# Designing a minibinder against spermine/spermidine acetyltransferase

The target is a spermine/spermidine acetyltransferase from the PVC group of bacteria.

Target sequence: MVDRSKCEIRISVPEDEIYLTRWLLNPESLLYFPMSDPREVQQSVRIWLDYYKREAVWTALWEGEPCGSAVLNLQPYEKFAHQCLLSIIVDEEYRNKGIGTALMEVLIENAKEKFHIEILHLEVYGGNPAISLYKRFGFKEFGSQDHFIKEPGGGYRSKVYMERRL

Starting minibinder: MNKKELIKAIKEQKDKVKKFIKKHKDSDKKIIEMLEVLLDLLDKLLDRVEESEEDNDKNLIRAFRALSEMIQEEKQKVLKKEKEKQ

A model of the two together, with the target as the first chain:
Amino acid sequence: MVDRSKCEIRISVPEDEIYLTRWLLNPESLLYFPMSDPREVQQSVRIWLDYYKREAVWTALWEGEPCGSAVLNLQPYEKFAHQCLLSIIVDEEYRNKGIGTALMEVLIENAKEKFHIEILHLEVYGGNPAISLYKRFGFKEFGSQDHFIKEPGGGYRSKVYMERRL
Amino acid sequence: MNKKELIKAIKEQKDKVKKFIKKHKDSDKKIIEMLEVLLDLLDKLLDRVEESEEDNDKNLIRAFRALSEMIQEEKQKVLKKEKEKQ
């Protein structure tokens, strides 16, 4: 599915903050994330990438160019350590190259083998095309909240909760 | 671009962005906040370059070019909005 001669997945490094900021500031991407201004994006990016210290965040490169990221938001409490929230983003310019699939494969493998996670879960807004990716990886919806997001123009979107047992 | 040249280029870009923000402080608040975020990223990149032992780190050079492109894009948004108000 992904051309492995062109796609590399590595543990993220601090300078990837620049690329993640660029991706999250893209208006098309922001439709599917809660941030509404640059300072909110900056805060979210710092939290996301700080997981490099635990080797729990990855950057995808296409022909050497950073093009996406995935993170395991590891639980701080031992009682919850068997479960984990994931997040993923792919640069809009690099869609349809299998990068999301490659990131998800690396994330799931590390969740199982390195972190001994038993349950992965995620939150996704209604209409997000990533829902089809999650379903292909065996994630199932277990809940939703209608009217979770109030759009500046007055519309609403739901928030969907999905999980997969590993 | 060697390490010395990259440090100089980053410092010059920081100064230019600071001056641009000050000159346009009454412009669109979100665009100015974006430039402030980008300035913070320049500071962090400068620290990374100064700490690097490599004289010709292509990853840091690529990061600086990406950041410079983002800055230019935001500057153009400010200038366009100011023309539209005239």

None of these binders has been made or tested, so every structure and outcome here is a prediction.

## Step 1: E33K

E33K underperforms the starting design in silico. Glu33, on the binder's second helix, lies against the target's Arg39 and close to the like charge of its Asp37. With lysine there, the binder can no longer be placed reliably on the target, so its new contacts are unknown.

Reversing the charge might suit Asp37, but it also brings a positive group toward Arg39, which may be the greater cost. The starting design remains the incumbent, the best so far and the base for the next substitution.

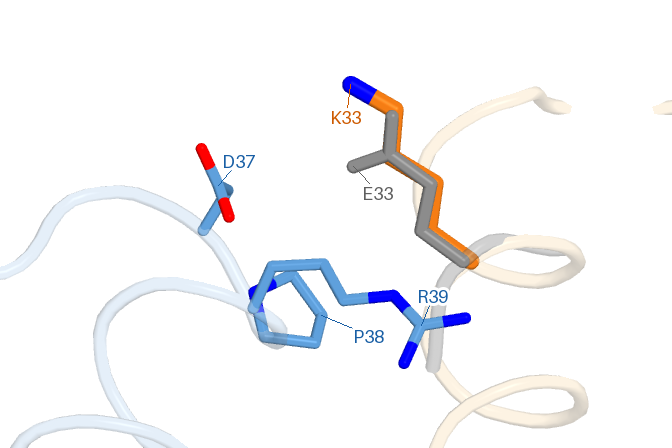
E33K beside the target's Asp37, Pro38 and Arg39, with the old side chain in gray, the new one in orange and target residues in blue. Throughout, dashed lines are the polar contacts of just the one model drawn; some don't hold up in repeat predictions, and the text doesn't count them.

## Step 2: E69P

With E69P, the ranking is essentially unchanged. Glu69, on the binder's third helix, forms a salt bridge with the target's Arg22, while proline makes no lasting contact. Elsewhere, the binder's Arg62 gives up its salt bridge with the target's Glu65 and engages Tyr19, and the binder's Leu45 leaves the target's Ile18.

Proline usually strains a helix, so this tolerance is surprising. Perhaps the binder's Glu73, which also pairs with Arg22, makes Glu69 dispensable. The substitution is not kept.

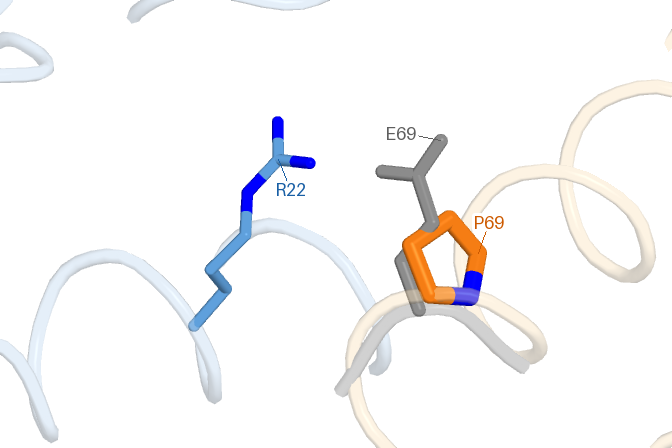
E69P and the target's Arg22.

## Step 3: L67V

L67V ranks about level with the incumbent. Leu67, on the third helix, rests against the target's Ile18, and the shorter valine still reaches it. The binder's Arg62 also gains contact with the target's Tyr19. Either hydrophobic side chain seems able to cover Ile18, and with no clear gain, leucine stays.

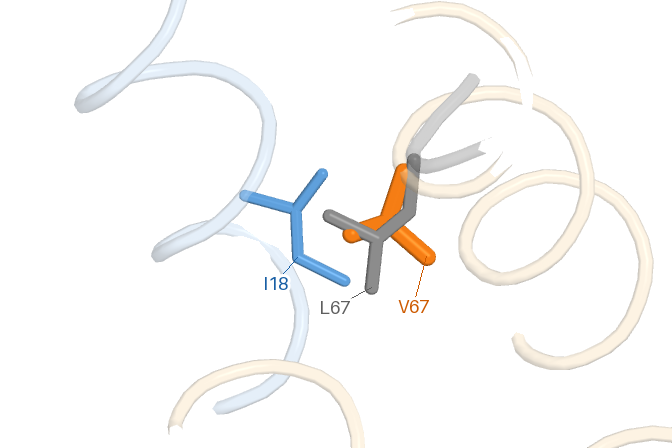
L67V and the target's Ile18.

## Step 4: A66M

A66M is predicted to bind more weakly. Ala66, on the third helix, only grazes the target's Ile18, Tyr19 and Arg22, and the methionine variant has no dependable binding arrangement. Light contact can look like an invitation to add bulk, but it may instead mean that the two helices already sit close, with little room for a long side chain. Alanine is retained.

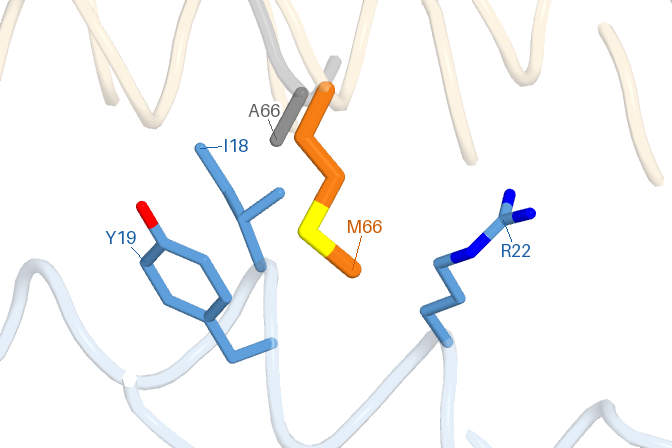
A66M among the target's Ile18, Tyr19 and Arg22.

## Step 5: A66G

A66G ranks worse than the incumbent. Glycine removes the methyl group that faces the target's Ile18, Tyr19 and Arg22, and the binder's position again becomes uncertain. Crowding cannot explain this result. Alanine favors a helix much more than glycine does, so its value may lie in being both compact and stabilizing. The starting design carries on.

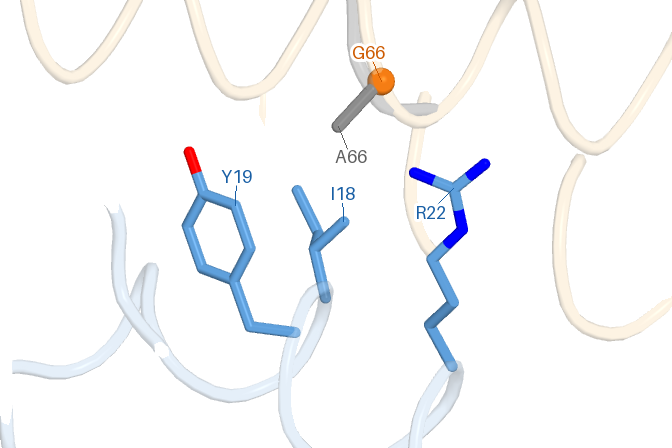
A66G, laid onto the earlier design's pose, with the target's Ile18, Tyr19 and Arg22.

## Step 6: N59R

N59R outperforms the incumbent in silico. Asn59, early in the third helix, only brushes the target's Tyr19. Arginine reaches a different patch, lying along the target's Val13 and Glu15 and forming a salt bridge with Glu15.

A long hydrocarbon stem with a positive tip suits a surface that offers both nonpolar and acidic groups. Those gains apparently outweigh the nearby positive charge of the target's Arg10. This variant becomes the incumbent.

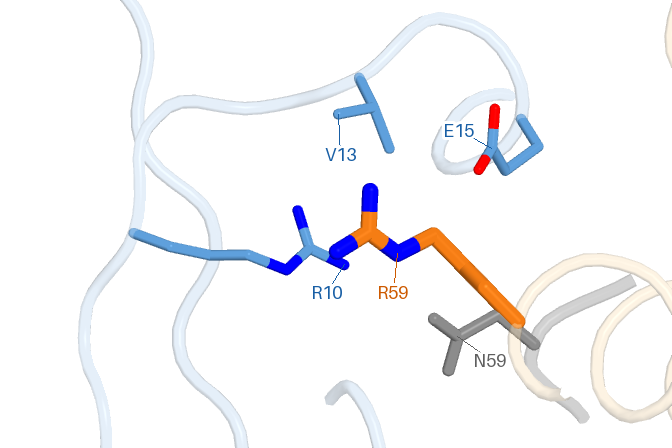
N59R with the target's Arg10, Val13 and Glu15.

## Step 7: D57I

D57I is superior by the score. Neither aspartate nor isoleucine at this position, near the start of the third helix, keeps in contact with the target. The changes appear nearby: the binder's Ala63 settles against the target's Glu15, and the binder's Arg59 is no longer close to the target's Arg10.

The benefit is probably indirect, perhaps a small shift in how the helix sits, though the contacts do not establish a cause. D57I is carried forward with N59R.

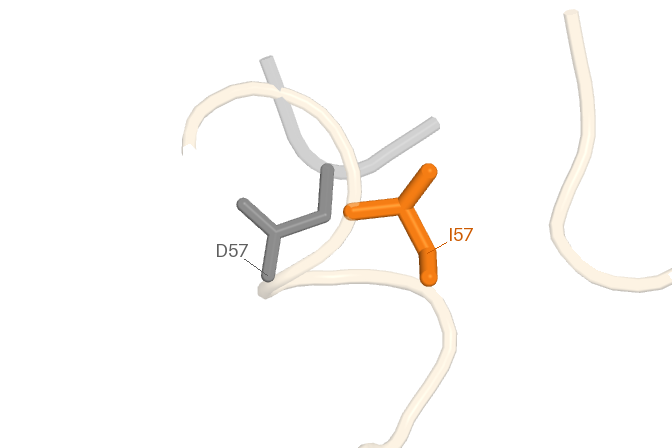
D57I, with no target residue close enough to be drawn.

## Step 8: M34E

For M34E, the prediction is tighter binding. Met34, on the second helix, sits against the target's Leu25 and Pro38, and glutamate keeps both contacts. The binder's Lys30 now meets the target's Pro38 and its Lys44 lies against the target's Glu17, while its Glu33 loses contact with the target's Arg39.

A charged residue is an unexpected fit for nonpolar partners. Glutamate's methylene groups may cover them while its carboxylate stays in water, but that would explain tolerance more readily than improvement. M34E joins the incumbent.

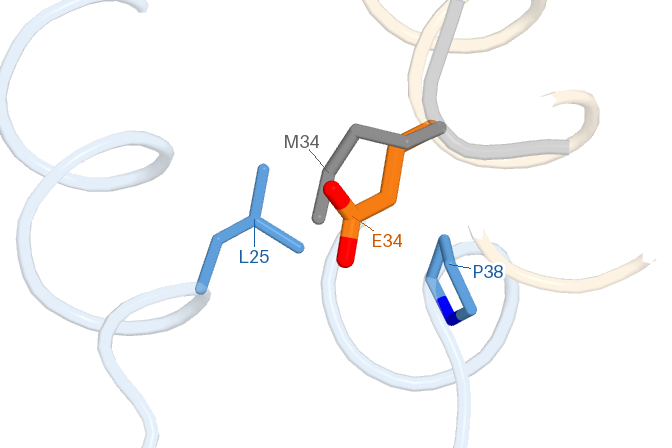
M34E against the target's Leu25 and Pro38.

## Step 9: A66L

A66L proves inferior by the score. In the incumbent, Ala66 rests on the target's Tyr19, and leucine extends that contact to Ile18 and Arg22. Its neighbors lose out, however. The binder's Ala63 gives up its contact with the target's Glu15 and its backbone hydrogen bond to Tyr19, and the binder's Glu69 loses its salt bridge with Arg22.

Leucine seems to act as a wedge, gaining contacts while displacing the helix around it. Alanine has now ranked above both larger and smaller replacements, and it stays.

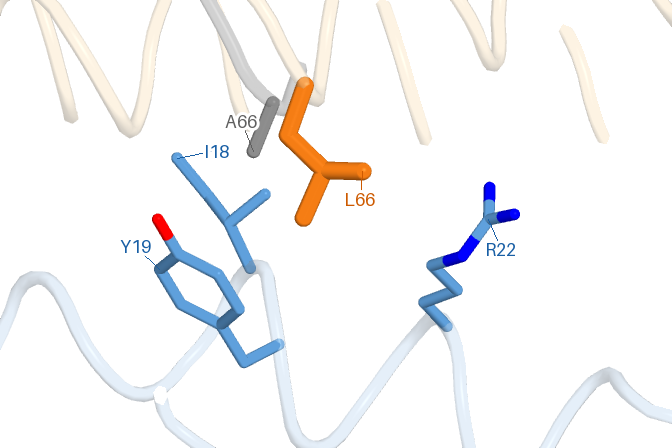
A66L with the target's Ile18, Tyr19 and Arg22.

## Step 10: R62F

R62F ranks far worse than the incumbent. Arg62, on the third helix, now makes only glancing contact with the target's Tyr19 and Gly64, and phenylalanine merely skims Tyr19. The binder's Ala63 loses its backbone hydrogen bond to Tyr19, and its Val37 loses contact with the target's Arg39.

Arginine's slight contacts hardly account for so large a drop. One possibility is that the neighboring target loop, with its acidic Glu63 and Glu65, favors a flexible positive side chain over a rigid neutral ring. The substitution is discarded.

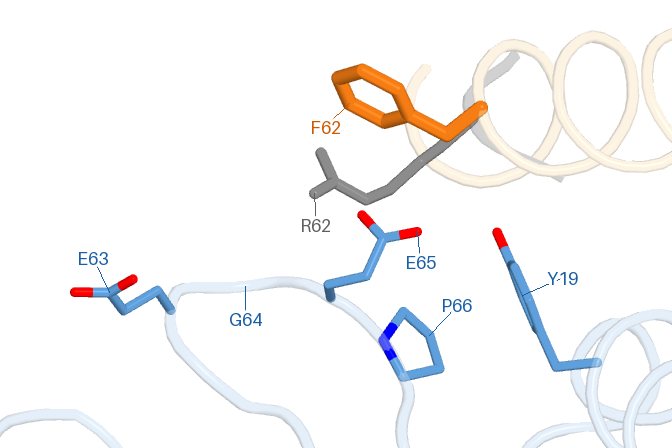
R62F near the target's Tyr19, Glu63, Gly64, Glu65 and Pro66.

## Step 11: R48K+R62K

R48K+R62K underperforms by a wide margin in silico. Arg48, on the second helix, lies across the target's Pro14 and Glu15 and forms a salt bridge with Glu17, whereas Lys48 barely reaches Glu15. Lys62 makes more contact than the arginine it replaces, with a hydrogen bond to the backbone of the target's Gly64 and a salt bridge with Glu65. The binder's Lys30 also gains a hydrogen bond to the backbone of the target's Ser36, while its Ala63 leaves Glu15.

The losses at position 48 make it the likelier cause, since lysine keeps arginine's charge but lacks its reach and broad, flat tip. The two substitutions are not tested separately, so this remains an inference. The pair is dropped.

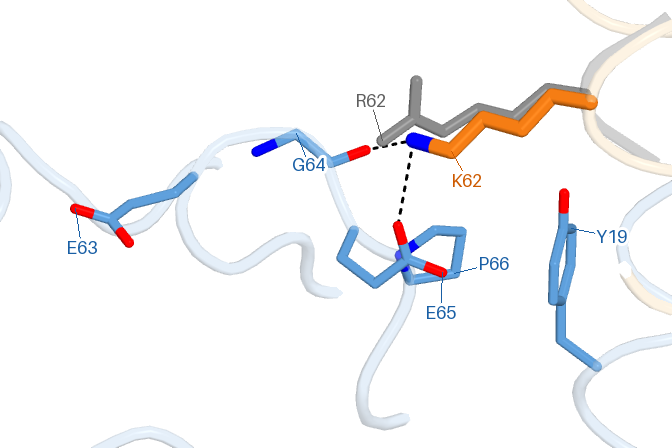
The R62K substitution near the target's Tyr19, Glu63, Gly64, Glu65 and Pro66.

## Step 12: A63L

A63L is predicted to bind much more weakly. Ala63, on the third helix, nestles against the target's Glu15, with its backbone hydrogen-bonded to Tyr19. The leucine variant yields no trustworthy placement on the target. A backbone hydrogen bond requires the helix to come close, and a bulky side chain probably prevents that approach. The incumbent stands.

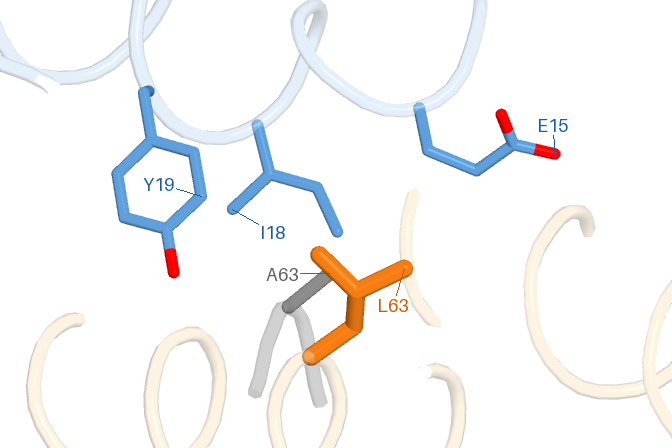
A63L with the target's Glu15, Ile18 and Tyr19.

## Step 13: V37Q

With V37Q, the design ranks much worse. Val37, on the second helix, fits against the target's Pro38, Arg39 and Gln42, and glutamine keeps Pro38 and Gln42 but loses Arg39. The binder's Glu33 also moves away from the target's Asp37 and Pro38, and its Glu34 leaves Leu25.

A compact nonpolar side chain appears to seat this stretch of helix, whereas a longer polar one may loosen the fit of its neighbors. Valine is kept.

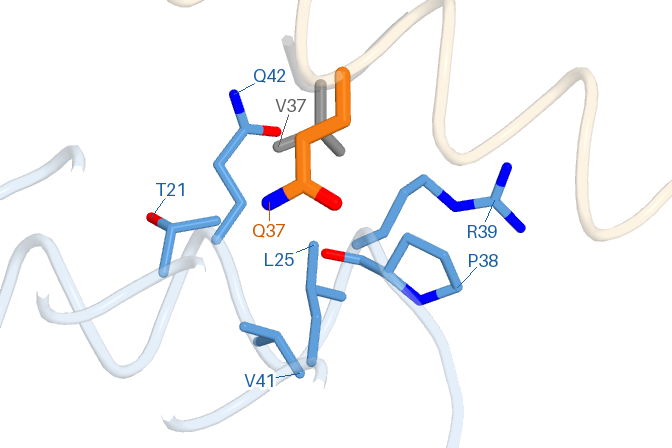
V37Q among the target's Thr21, Leu25, Pro38, Arg39, Val41 and Gln42.

## Step 14: E33M+R62K

E33M+R62K is predicted to bind more tightly than the incumbent. Glu33 touches the target's Pro38 but sits near the like charge of Asp37, while methionine lies across Asp37, Pro38 and Arg39. Lys62 trades arginine's glancing contacts for close contact and a salt bridge with the target's Glu65.

A neutral side chain plausibly suits position 33, because either charge there has a like-charged target neighbor. That would also fit the result for E33K. Neither substitution can take sole credit, but the presence of Lys62 in an improved design strengthens the suspicion against R48K in step 11. Both are carried forward.

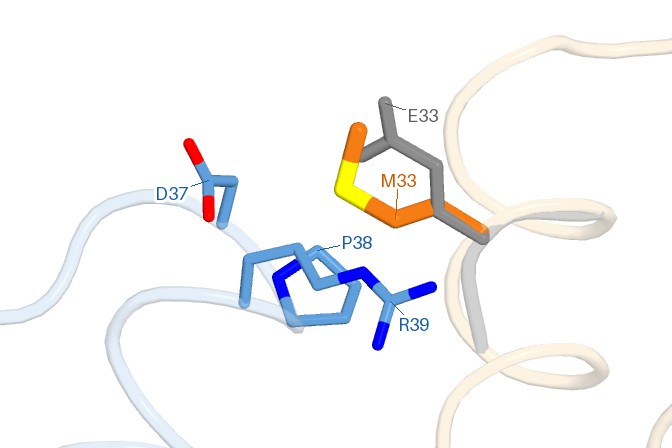
The E33M substitution with the target's Asp37, Pro38 and Arg39.

## Step 15: Q13L+D26N+E74T

Q13L+D26N+E74T ranks better than the incumbent. Position 13 is on the binder's first helix, 26 is in a loop and 74 is on the third helix, and none holds a contact with the target before or after. The only shift is at the binder's Lys30, which exchanges contact with the target's Pro38 for a hydrogen bond to the backbone of Ser36.

These contacts do not explain the gain. It could reflect the binder's own fold or its reduced negative charge, and it cannot be assigned to any one substitution. All three are kept.

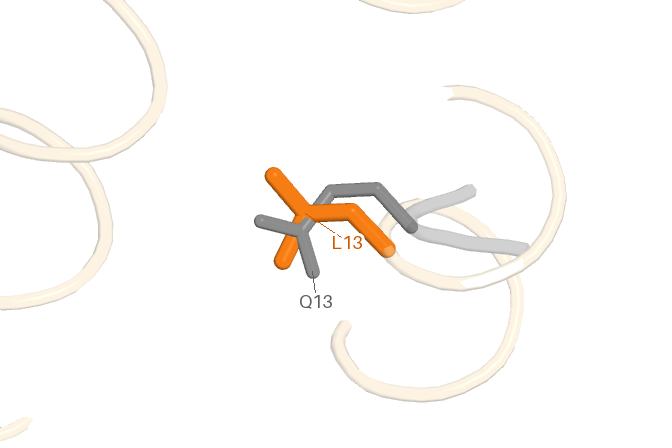
The Q13L substitution, with no target residue near enough to be drawn.

## The resulting design

The best design overall comes from step 15 and carries Q13L+D26N+E33M+M34E+D57I+N59R+R62K+E74T. It ranks far better than the start, and its interface is predicted with confidence.

Final minibinder: MNKKELIKAIKELKDKVKKFIKKHKNSDKKIIMELEVLLDLLDKLLDRVEESEEDNIKRLIKAFRALSEMIQETKQKVLKKEKEKQ

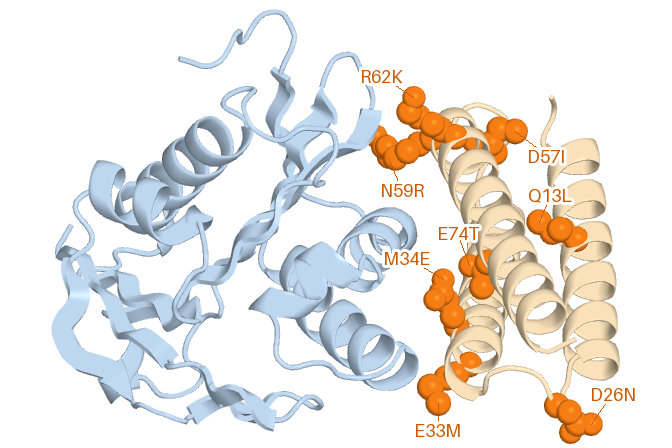
The whole final complex, with the target in pale blue, the binder in pale orange and the side chains that differ from the start as orange spheres.

## What this target wants from a binder

The predictions favor two helices with close nonpolar contacts bordered by complementary charges. On the binder's second helix, Val37 supplies a compact hydrophobic fit at the target's Pro38, Arg39 and Gln42, with neutral Met33 alongside and Glu34 against Leu25. The binder's Leu41, Leu45 and Leu67 cover the target's Ile18, and valine serves about as well at 67. On the third helix, alanine is preferred at 63 and 66, where the binder comes close to the target's Tyr19.

Around these contacts, the favored design places positive side chains opposite the target's glutamates: Lys44 and Arg48 at Glu17, Arg59 at Glu15, and Lys62 at Glu65. Acidic binder residues answer the target's arginines, with Glu36 and Asp40 at Arg39, and Glu69 and Glu73 at Arg22. Glu69 appears dispensable, and several of the other pairings are seen in the model without ever being varied.

The predictions argue against bulk at binder positions 63 and 66, glycine at 66, glutamine at 37, lysine at 33, phenylalanine at 62 and probably lysine in place of Arg48. They favor preserving the close fit of both helices over enlarging a side chain simply to touch more of the target.